How does an antibody grip a surface where long, positively charged side chains lie among hydrophobic ones? Covering the greasy parts is favorable, but any charge that loses its water needs a partner in return. That is the problem posed by this site on ribonuclease P protein component 4, from Thermoplasma.

Here is our target: MLITKKDVEYTARKRIEKLYDFAIRTGDRRYIIEMEHIAQRMDITLPANIKRGYCKKCKTPYRNQVVRIKKNLVTVKCPVCDDIRRFQISR

And here is the antibody Fv we start from: VH: QVELVQSGAEVKKPGESLKISCKGSGYTFTDYLIGWVRQAPGKGLEWMGIIHPEFSLIRYSPSFQGQVTISADKSISTAYLQWSSLKASDTAMYYCARDLQTKNEIAYDYWGQGTLVTVSS VL: DIALTQPASVSGSPGQSITISCTGTSSDSRPMSSVSWYQQHPGKAPKLMIYEASKRPSGVSNRFSGSKSGNTASLTISGLQAEDEADYYCSSPPGPNSALVFGGGTKLTVL

In silico complex, binder last:
């Protein structure tokens, strides 16, 4: 069967989604690390929902974190390393 | 038919080693997380840990970290739970279970029949 | 991390509705995540009844329903039947130190 560049990218994106889902279900940062390695190797930009779903500093998946919403700003504190991230909500 | 078949009941003495098994069939074994759950006689369910058979990534409950070893042999679709030195307090029913592949949480949709482990002098 | 508390027992008569609660508590005010519910008859493996707080797996009666409000999840059994007599366990992700925890279990007696 002929394998195209789009077929390889599609497979990589599906693997990224699967690893993210395992990370959320287990709380295990090692799935995030592998997901990021695939994205880097394949030059894939992670979807915004995935990028916002884990701590950029320690790679811990967000499951039970304290979330604050004020106006257009979402604040999330990492439950492991206490890193604070802020996301602007678009309209 | 999805099925998880566990090894038979064990009667052991303190200090002995033990490895019990959970064989999955009727599905692609490496696609699903397998968890282990303990239930002491007359007591509730205790989560022990979980393994992804393809990646061999294992996560233990803090209560069981360093107490047991979880592993898998994907070539024969089998997960294992192992003790290097059993204690009387290890007497319990042990279940394996397959995680339903949802977005948010571990939820076990198929369970093995259980392996009763009895540890006594 | 979050601990899950269930009543030790509940009882009801055939045809009634009953509710089993599962309350998450933690020293750091951590919010409770999604919840699953399991039924266990004596000598049998547990059976998944509810996942993601309110969803039923295929083959589970619509007499079983789940909900979550704040840090309390509820399993409701309507039209109670004798075969509903069993132990019920909730489960949930407790936080960063573990993937899952079970509640202590609730014995349902049908009178």
């Amino acid at each position: 069967m002929l394998i195209t560049k789009k077929d390889v990218e599609y497979t990589a994106r599906k693997r990224i989604e699967k690893l993210y889902d395992f990370a959320i279900r287990t709380g295990d940062r090692r799935y995030i690390i592998e997901m990021e390695h695939i994205a880097q190797r394949m030059d894939i930009t992670l979807p915004a929902n995935i990028k916002r779903g884990y701590c950029k500093k320690c790679k811990t998946p967000y499951r039970n974190q304290v979330v604050r919403i004020k106006k257009n700003l979402v604040t999330v504190k990492c439950p492991v390393c206490d890193d604070i991230r802020r996301f602007q909500i678009s309209r | 038919q999805v099925e998880l078949v566990q090894s038979g009941a064990e009667v052991k003495k303190p200090g002995e080693s033990l490895k019990i098994s959970c064989k999955g069939s009727g599905y692609t074994f490496t696609d699903y997380l397998i968890g282990w759950v303990r239930q002491a006689p007359g007591k509730g369910l205790e989560w022990m840990g979980i393994i992804h058979p393809e990646f061999s990534l294992i996560r233990y409950s803090p209560s069981f970290q360093g107490q047991v070893t979880i592993s898998a042999d994907k070539s024969i679709s089998t997960a294992y739970l192992q003790w290097s030195s059993l204690k009387a307090s290890d007497t319990a029913m042990y279940y394996c279970a397959r995680d339903l592949q949802t977005k948010n949480e571990i939820a076990y949709d198929y369970w093995g029949q259980g392996t009763l482990v009895t540890v006594s002098s | 991390d979050i601990a899950l508390t269930q009543p030790a027992s509940v009882s009801g008569s055939p045809g009634q509705s009953i509710t089993i609660s599962c309350t998450g508590t933690s020293s750091d005010s951590r919010p409770m995540s999604s919840v699953s519910w399991y039924q266990q008859h004596p000598g049998k493996a547990p059976k998944l009844m509810i996942y993601e707080a309110s969803k039923r797996p295929s083959g589970v009666s619509n007499r079983f329903s789940g909900s979550k409000s704040g840090n309390t999840a509820s399993l409701t059994i309507s039209g109670l039947q004798a075969e509903d007599e069993a132990d019920y366990y909730c489960s949930s992700p407790p936080g960063p130190n573990s993937a899952l925890v079970f509640g202590g279990g609730t014995k349902l007696t049908v009178l």

Every structure we discuss, and every gain, loss or tie, is computed rather than measured. Binder residues carry the label VH or VL, unlabelled residues belong to the target, and numbering runs sequentially along each chain. We compare each mutant with its parent, the best design up to that point.

## Mutant 1: VH 55, 57 and 99

Assuming the binder acquires VH Phe55Leu/Leu57Phe/Asp99Ala, the complex is predicted to be far less stable. In the parent, VH Phe55 rests on Arg15 and Leu19, VH Leu57 lies against Arg30 and Tyr31, and VH Asp99 forms a salt bridge with Arg25. Alanine cannot supply that charge, but with three edits and no reliable model of the complex, we cannot assign blame. The parent stays.

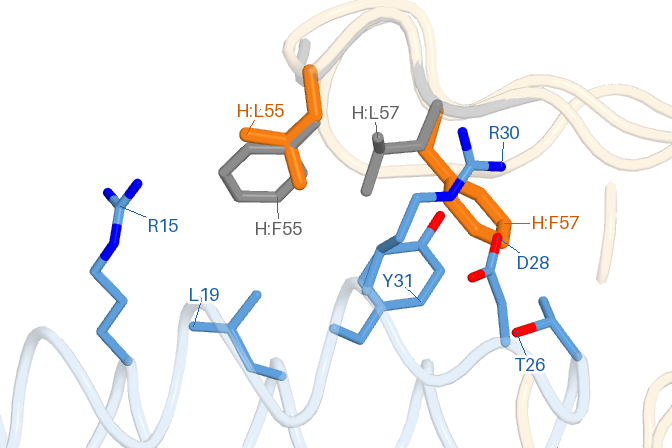
VH Phe55Leu/Leu57Phe is overlaid on the parent's pose near Arg15, Leu19, Arg30 and Tyr31, with old side chains gray, new ones orange and target residues blue. Throughout, dashed lines are the polar contacts of just the one model drawn; only those that persist from model to model count as bonds in the text.

## Mutant 2: VH 33 and 106, VL 93

Given VH Leu33Trp/Ile106Leu and VL Pro93Gly, the binder is expected to bind less readily. The parent sets VH Leu33 against Phe22 and Thr26 and VH Ile106 against Arg25, while the VL Pro93 backbone hydrogen-bonds to Asn64. Tryptophan may crowd its neighbours, or glycine may loosen CDR-L3, but the mutant's placement is too uncertain to tell. We keep none of these edits.

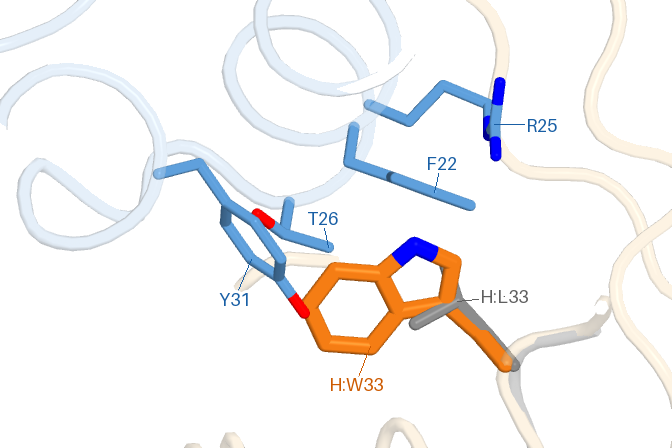
VH Leu33Trp is overlaid on the parent's pose beside Phe22, Arg25, Thr26 and Tyr31.

## Mutant 3: VH 59, VL 33 and 93

Introduced into the parent, VH Arg59Ser and VL Ser33Thr/Pro93Ser produce a large loss in predicted binding. VH Arg59 hydrogen-bonds to the backbone of Thr26 and Gly27, a reach serine probably lacks. Yet both VL positions lie by Asn64 and could also matter. No dependable pose emerges to settle the question, and the parent stands.

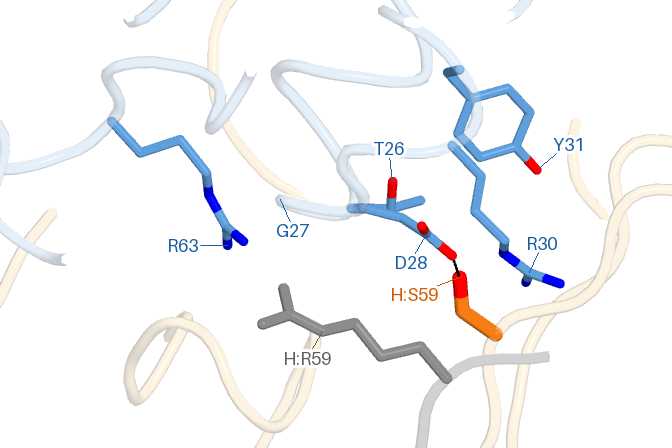
VH Arg59Ser is shown near Thr26, Gly27, Asp28 and Arg63.

## Mutant 4: VH 105

If the binder acquires VH Glu105Gly, the modelled complex is more stable, and this becomes our parent. Before and after, this CDR-H3 residue only grazes Arg25, so its own contacts explain little. Elsewhere, VH Leu33 gains Arg25, VH Ile50 meets Phe22, VH His52 leaves Tyr31, and VH Phe55 trades Arg15 and Leu19 for Lys18. Perhaps removing a long side chain lets the interface settle differently.

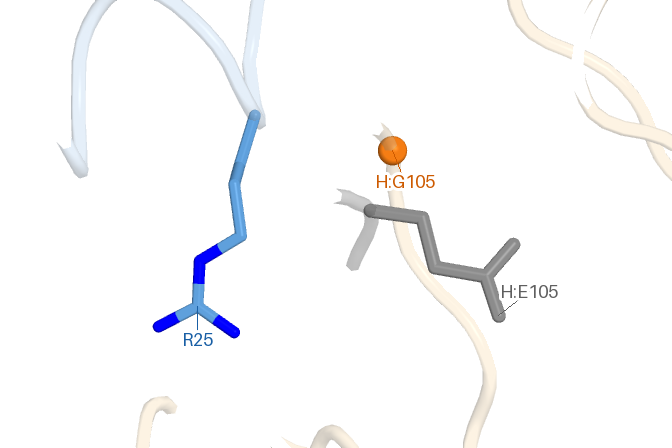
VH Glu105Gly is shown beside Arg25.

## Mutant 5: VH 52, 57 and 101

Now carrying VH His52Glu/Leu57Trp/Gln101Tyr, the binder is predicted to bind more readily, so all three edits go forward. VH Glu52 keeps the histidine's contact with Phe22 and adds a salt bridge to Lys18, which also engages VH Glu54 and the VH Thr30 backbone. VH Trp57 retains Leu19, Phe22 and Tyr31 and extends to Arg15 and Lys18. VH Tyr101 lies against Asp21 and Arg25, where glutamine only brushes the arginine. Pairing the lysine's charge is an attractive explanation, but this mutant cannot separate the edits.

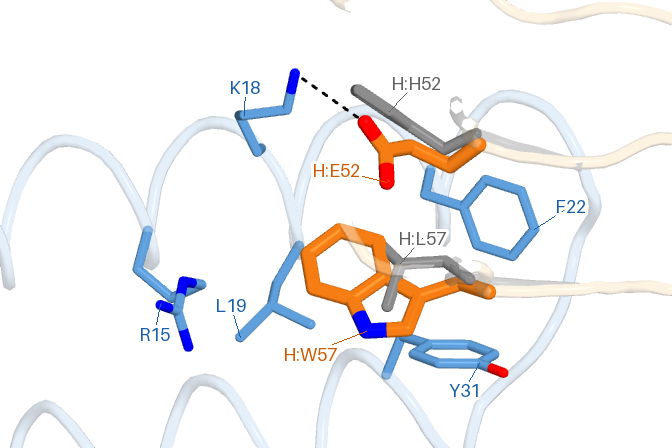
VH His52Glu/Leu57Trp is shown with Arg15, Lys18, Leu19, Phe22 and Tyr31.

## Mutant 6: VL 99

Placed in the new parent, VL Ala99Asp produces a large loss in computed binding and is dropped. This CDR-L3 alanine nestles against Thr26 while its backbone hydrogen-bonds to Arg63. You might expect an acid to suit a nearby arginine, but the spot may be too tight or too sheltered for a carboxylate. Without a trustworthy pose, that remains an inference.

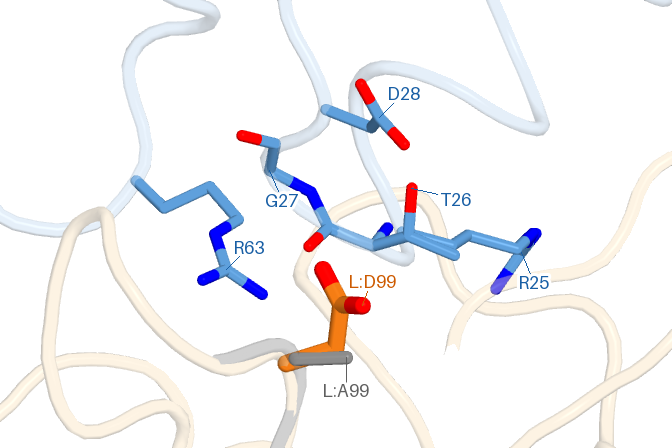
VL Ala99Asp is overlaid on the parent's pose near Thr26, Asp28 and Arg63.

## Mutant 7: VH 33

Assuming the binder takes on VH Leu33Glu, we expect a much less stable complex. The leucine, in CDR-H1, lies against Phe22 and Arg25. The mutant cannot be placed with confidence, but pressing a charge against a phenyl ring would plausibly cost more than the arginine could repay. We keep leucine.

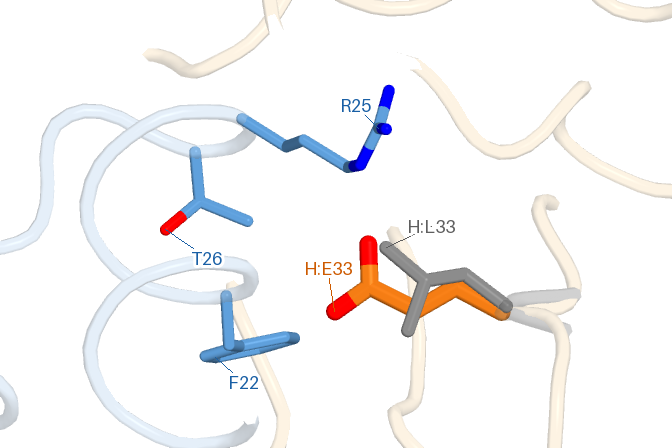
VH Leu33Glu is overlaid on the parent's pose beside Phe22, Arg25 and Thr26.

## Mutant 8: VL 31

With VL Pro31Ser, the binder is predicted to bind about as before. Proline touches Asn64 and Val66, and its backbone hydrogen-bonds to Asn64; serine hardly reaches that asparagine. Next door, however, VL Arg30 now leans on Gln65 and bonds to its backbone, which may compensate. The parent is unchanged.

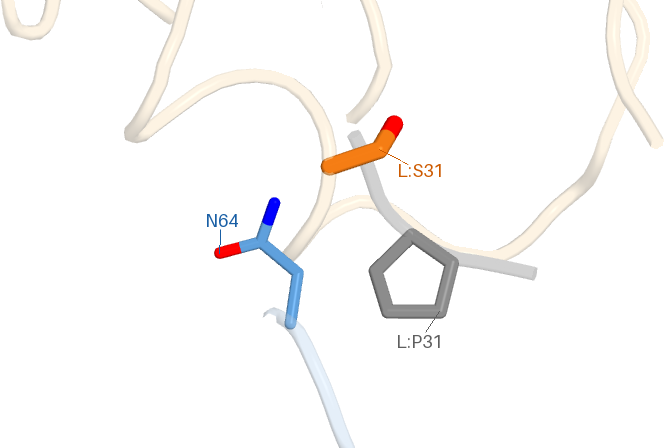
VL Pro31Ser is shown beside Asn64, with the parent overlaid on the mutant's pose.

## Mutant 9: VH 55

Introduced into the parent, VH Phe55Lys produces a loss in predicted binding. The ring's packing against Arg15 and Lys18 gives way to a salt bridge with Glu34. Meanwhile Lys18 loses its bridges to VH Glu52 and VH Glu54 and pairs with VH Asp31. The new ion pairs apparently do not repay the disruption, so phenylalanine stays.

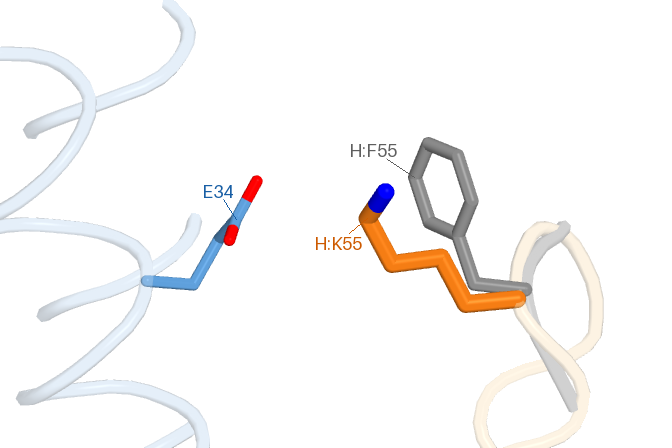
VH Phe55Lys is shown beside Glu34, with the parent overlaid on the mutant's pose.

## Mutant 10: VH 57

If the binder acquires VH Trp57Leu, the computed complex is more stable, and we have a new parent. The restored leucine gives up Arg15 but still covers Lys18, Leu19, Phe22 and Tyr31. VH Glu54 gains a salt bridge to Lys14, and VH Arg59 settles against Phe22, perhaps because CDR-H2 has more room. So the gain in mutant 5 probably comes from one or both of its other edits.

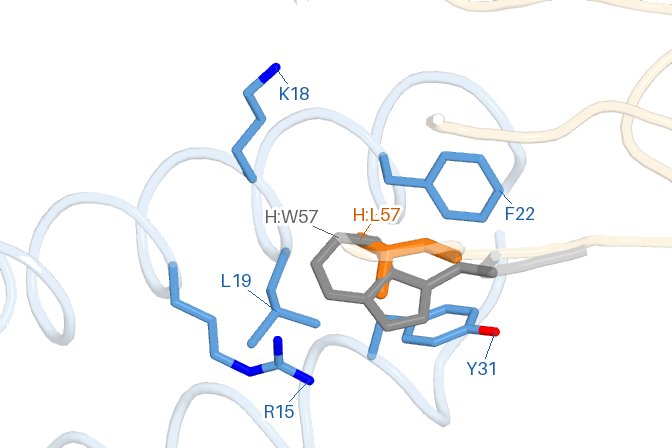
VH Trp57Leu is shown among Arg15, Lys18, Leu19, Phe22 and Tyr31.

## Mutant 11: VH 59

Bearing VH Arg59Leu, the binder is expected to bind less readily. Leucine preserves the packing against Phe22 and Thr26, but forfeits a salt bridge with Asp28 and the hydrogen bonds to the Thr26 and Gly27 backbone. Backbone bonds from VH Ile58 to Arg30 and from VL Ala99 to Arg63 also go. The arginine's polar tip seems worth having despite the like charge of Arg63 nearby, and we retain it.

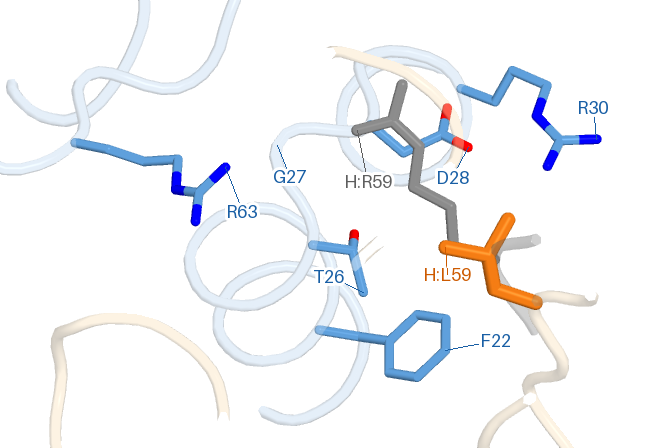
VH Arg59Leu is shown with Phe22, Thr26, Gly27, Asp28 and Arg63.

## Mutant 12: VH 55

Made alone in the parent, VH Phe55Leu produces a large loss in modelled binding and is set aside. Where phenylalanine lies against Arg15 and Lys18, leucine merely skims Arg15 and Leu19. Again Lys18 loses VH Glu52 and pairs with VH Asp31. Hydrophobicity alone seems insufficient here; the flat ring may help position Lys18.

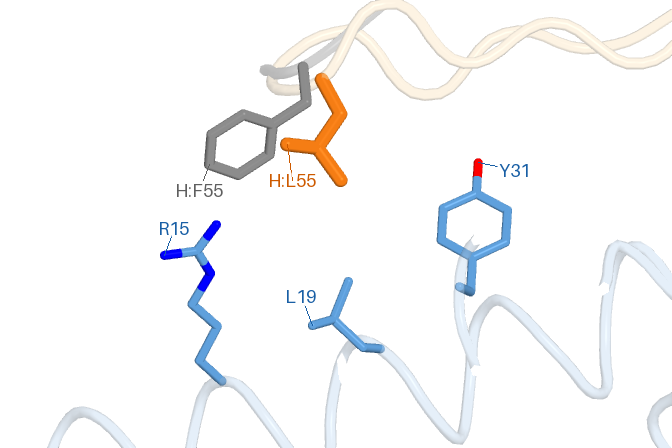
VH Phe55Leu is shown near Arg15, Leu19 and Tyr31, with the parent overlaid on the mutant's pose.

## Mutant 13: VH 30 and 31, VL 33

Assuming the binder acquires VH Thr30Gln/Asp31Tyr and VL Ser33Gln, the predicted complex is less stable. VH Gln30 keeps the backbone bond to Lys18, and VH Tyr31, like the aspartate, scarcely meets that lysine. VL Gln33 makes fuller contact with Asn64, and VL Ser34 adds a hydrogen bond to it. These contacts do not explain the loss. The parent stays.

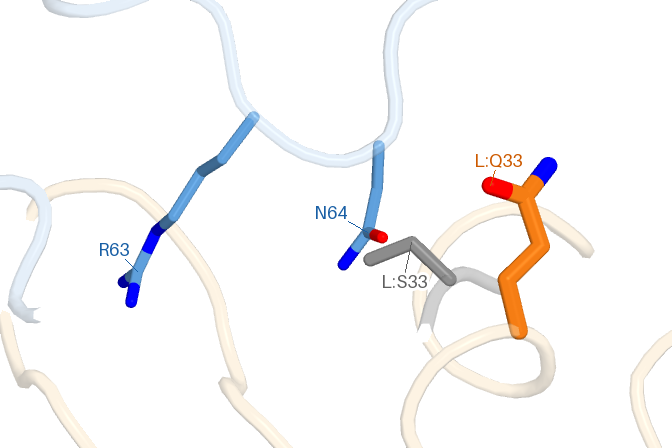
VL Ser33Gln is shown beside Arg63 and Asn64.

## Mutant 14: VH 105

Given VH Gly105Asp, the binder is computed to bind much as before. In this parent the glycine backbone hydrogen-bonds to Arg25, whereas aspartate only brushes it and forms no salt bridge. We keep glycine, although the tie suggests that the original glutamate's drawback is not simply its charge.

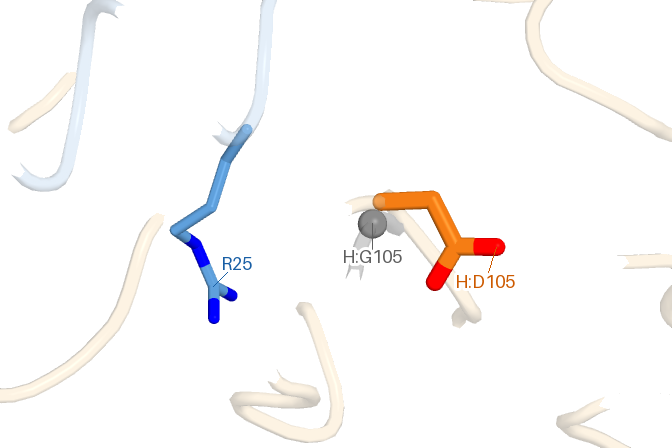
VH Gly105Asp is shown beside Arg25.

## Mutant 15: VH 51

Introduced into the parent, VH Ile51Gly produces a loss in predicted binding and is not kept. Neither residue has much contact with Phe22, so the interface offers no direct explanation. Isoleucine may support CDR-H2 from within, which glycine could not do.

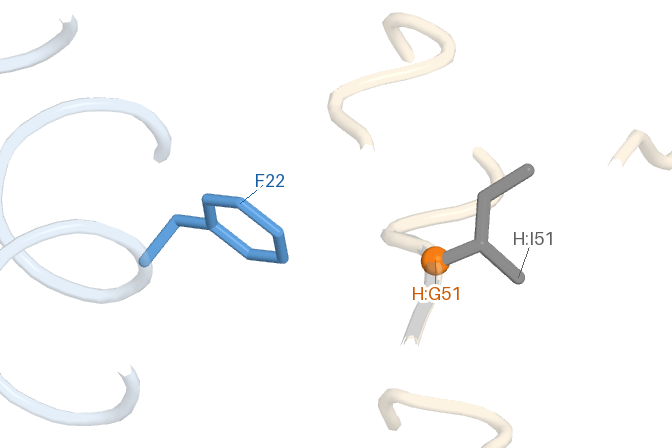
VH Ile51Gly is shown near Phe22.

## What the target asks of a binder

Our best design overall is mutant 10, which differs from the start by VH His52Glu/Gln101Tyr/Glu105Gly. The predictions place it far above the start, with moderate confidence in its interface.

Here is its sequence: VH: QVELVQSGAEVKKPGESLKISCKGSGYTFTDYLIGWVRQAPGKGLEWMGIIEPEFSLIRYSPSFQGQVTISADKSISTAYLQWSSLKASDTAMYYCARDLYTKNGIAYDYWGQGTLVTVSS VL: DIALTQPASVSGSPGQSITISCTGTSSDSRPMSSVSWYQQHPGKAPKLMIYEASKRPSGVSNRFSGSKSGNTASLTISGLQAEDEADYYCSSPPGPNSALVFGGGTKLTVL

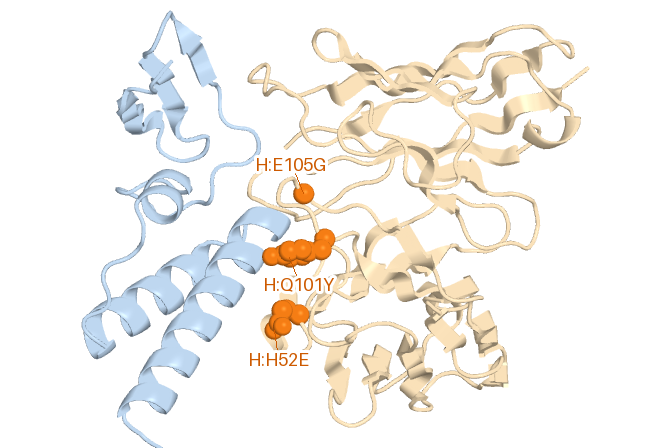
The whole final complex is shown with the target pale blue, the binder pale orange and the side chains that differ from the start as orange spheres.

So what do the predictions favor? Along the target's helical face, they favor acids at VH 52 and 54 to meet Lys18, with VH 54 also reaching Lys14, and an aromatic ring at VH 55 against Arg15 and Lys18. Around Phe22 they favor medium-sized hydrophobic side chains, the leucines at VH 33 and 57. Arginine at VH 59 ties down the stretch from Thr26 to Asp28.

Arg25 is met by VH Asp99 and VH Ile106, neither tested alone, and a short residue is preferred nearby at VH 105. The VL loops hold Arg63 and Asn64 largely through backbone hydrogen bonds, with a small, uncharged side chain at VL 99 against Thr26.

The predictions argue against acids at VH 33 or VL 99, lysine or leucine at VH 55, tryptophan's bulk at VH 57, and removing the polar tip at VH 59. They also favor keeping VH Ile51, even though it hardly meets the target.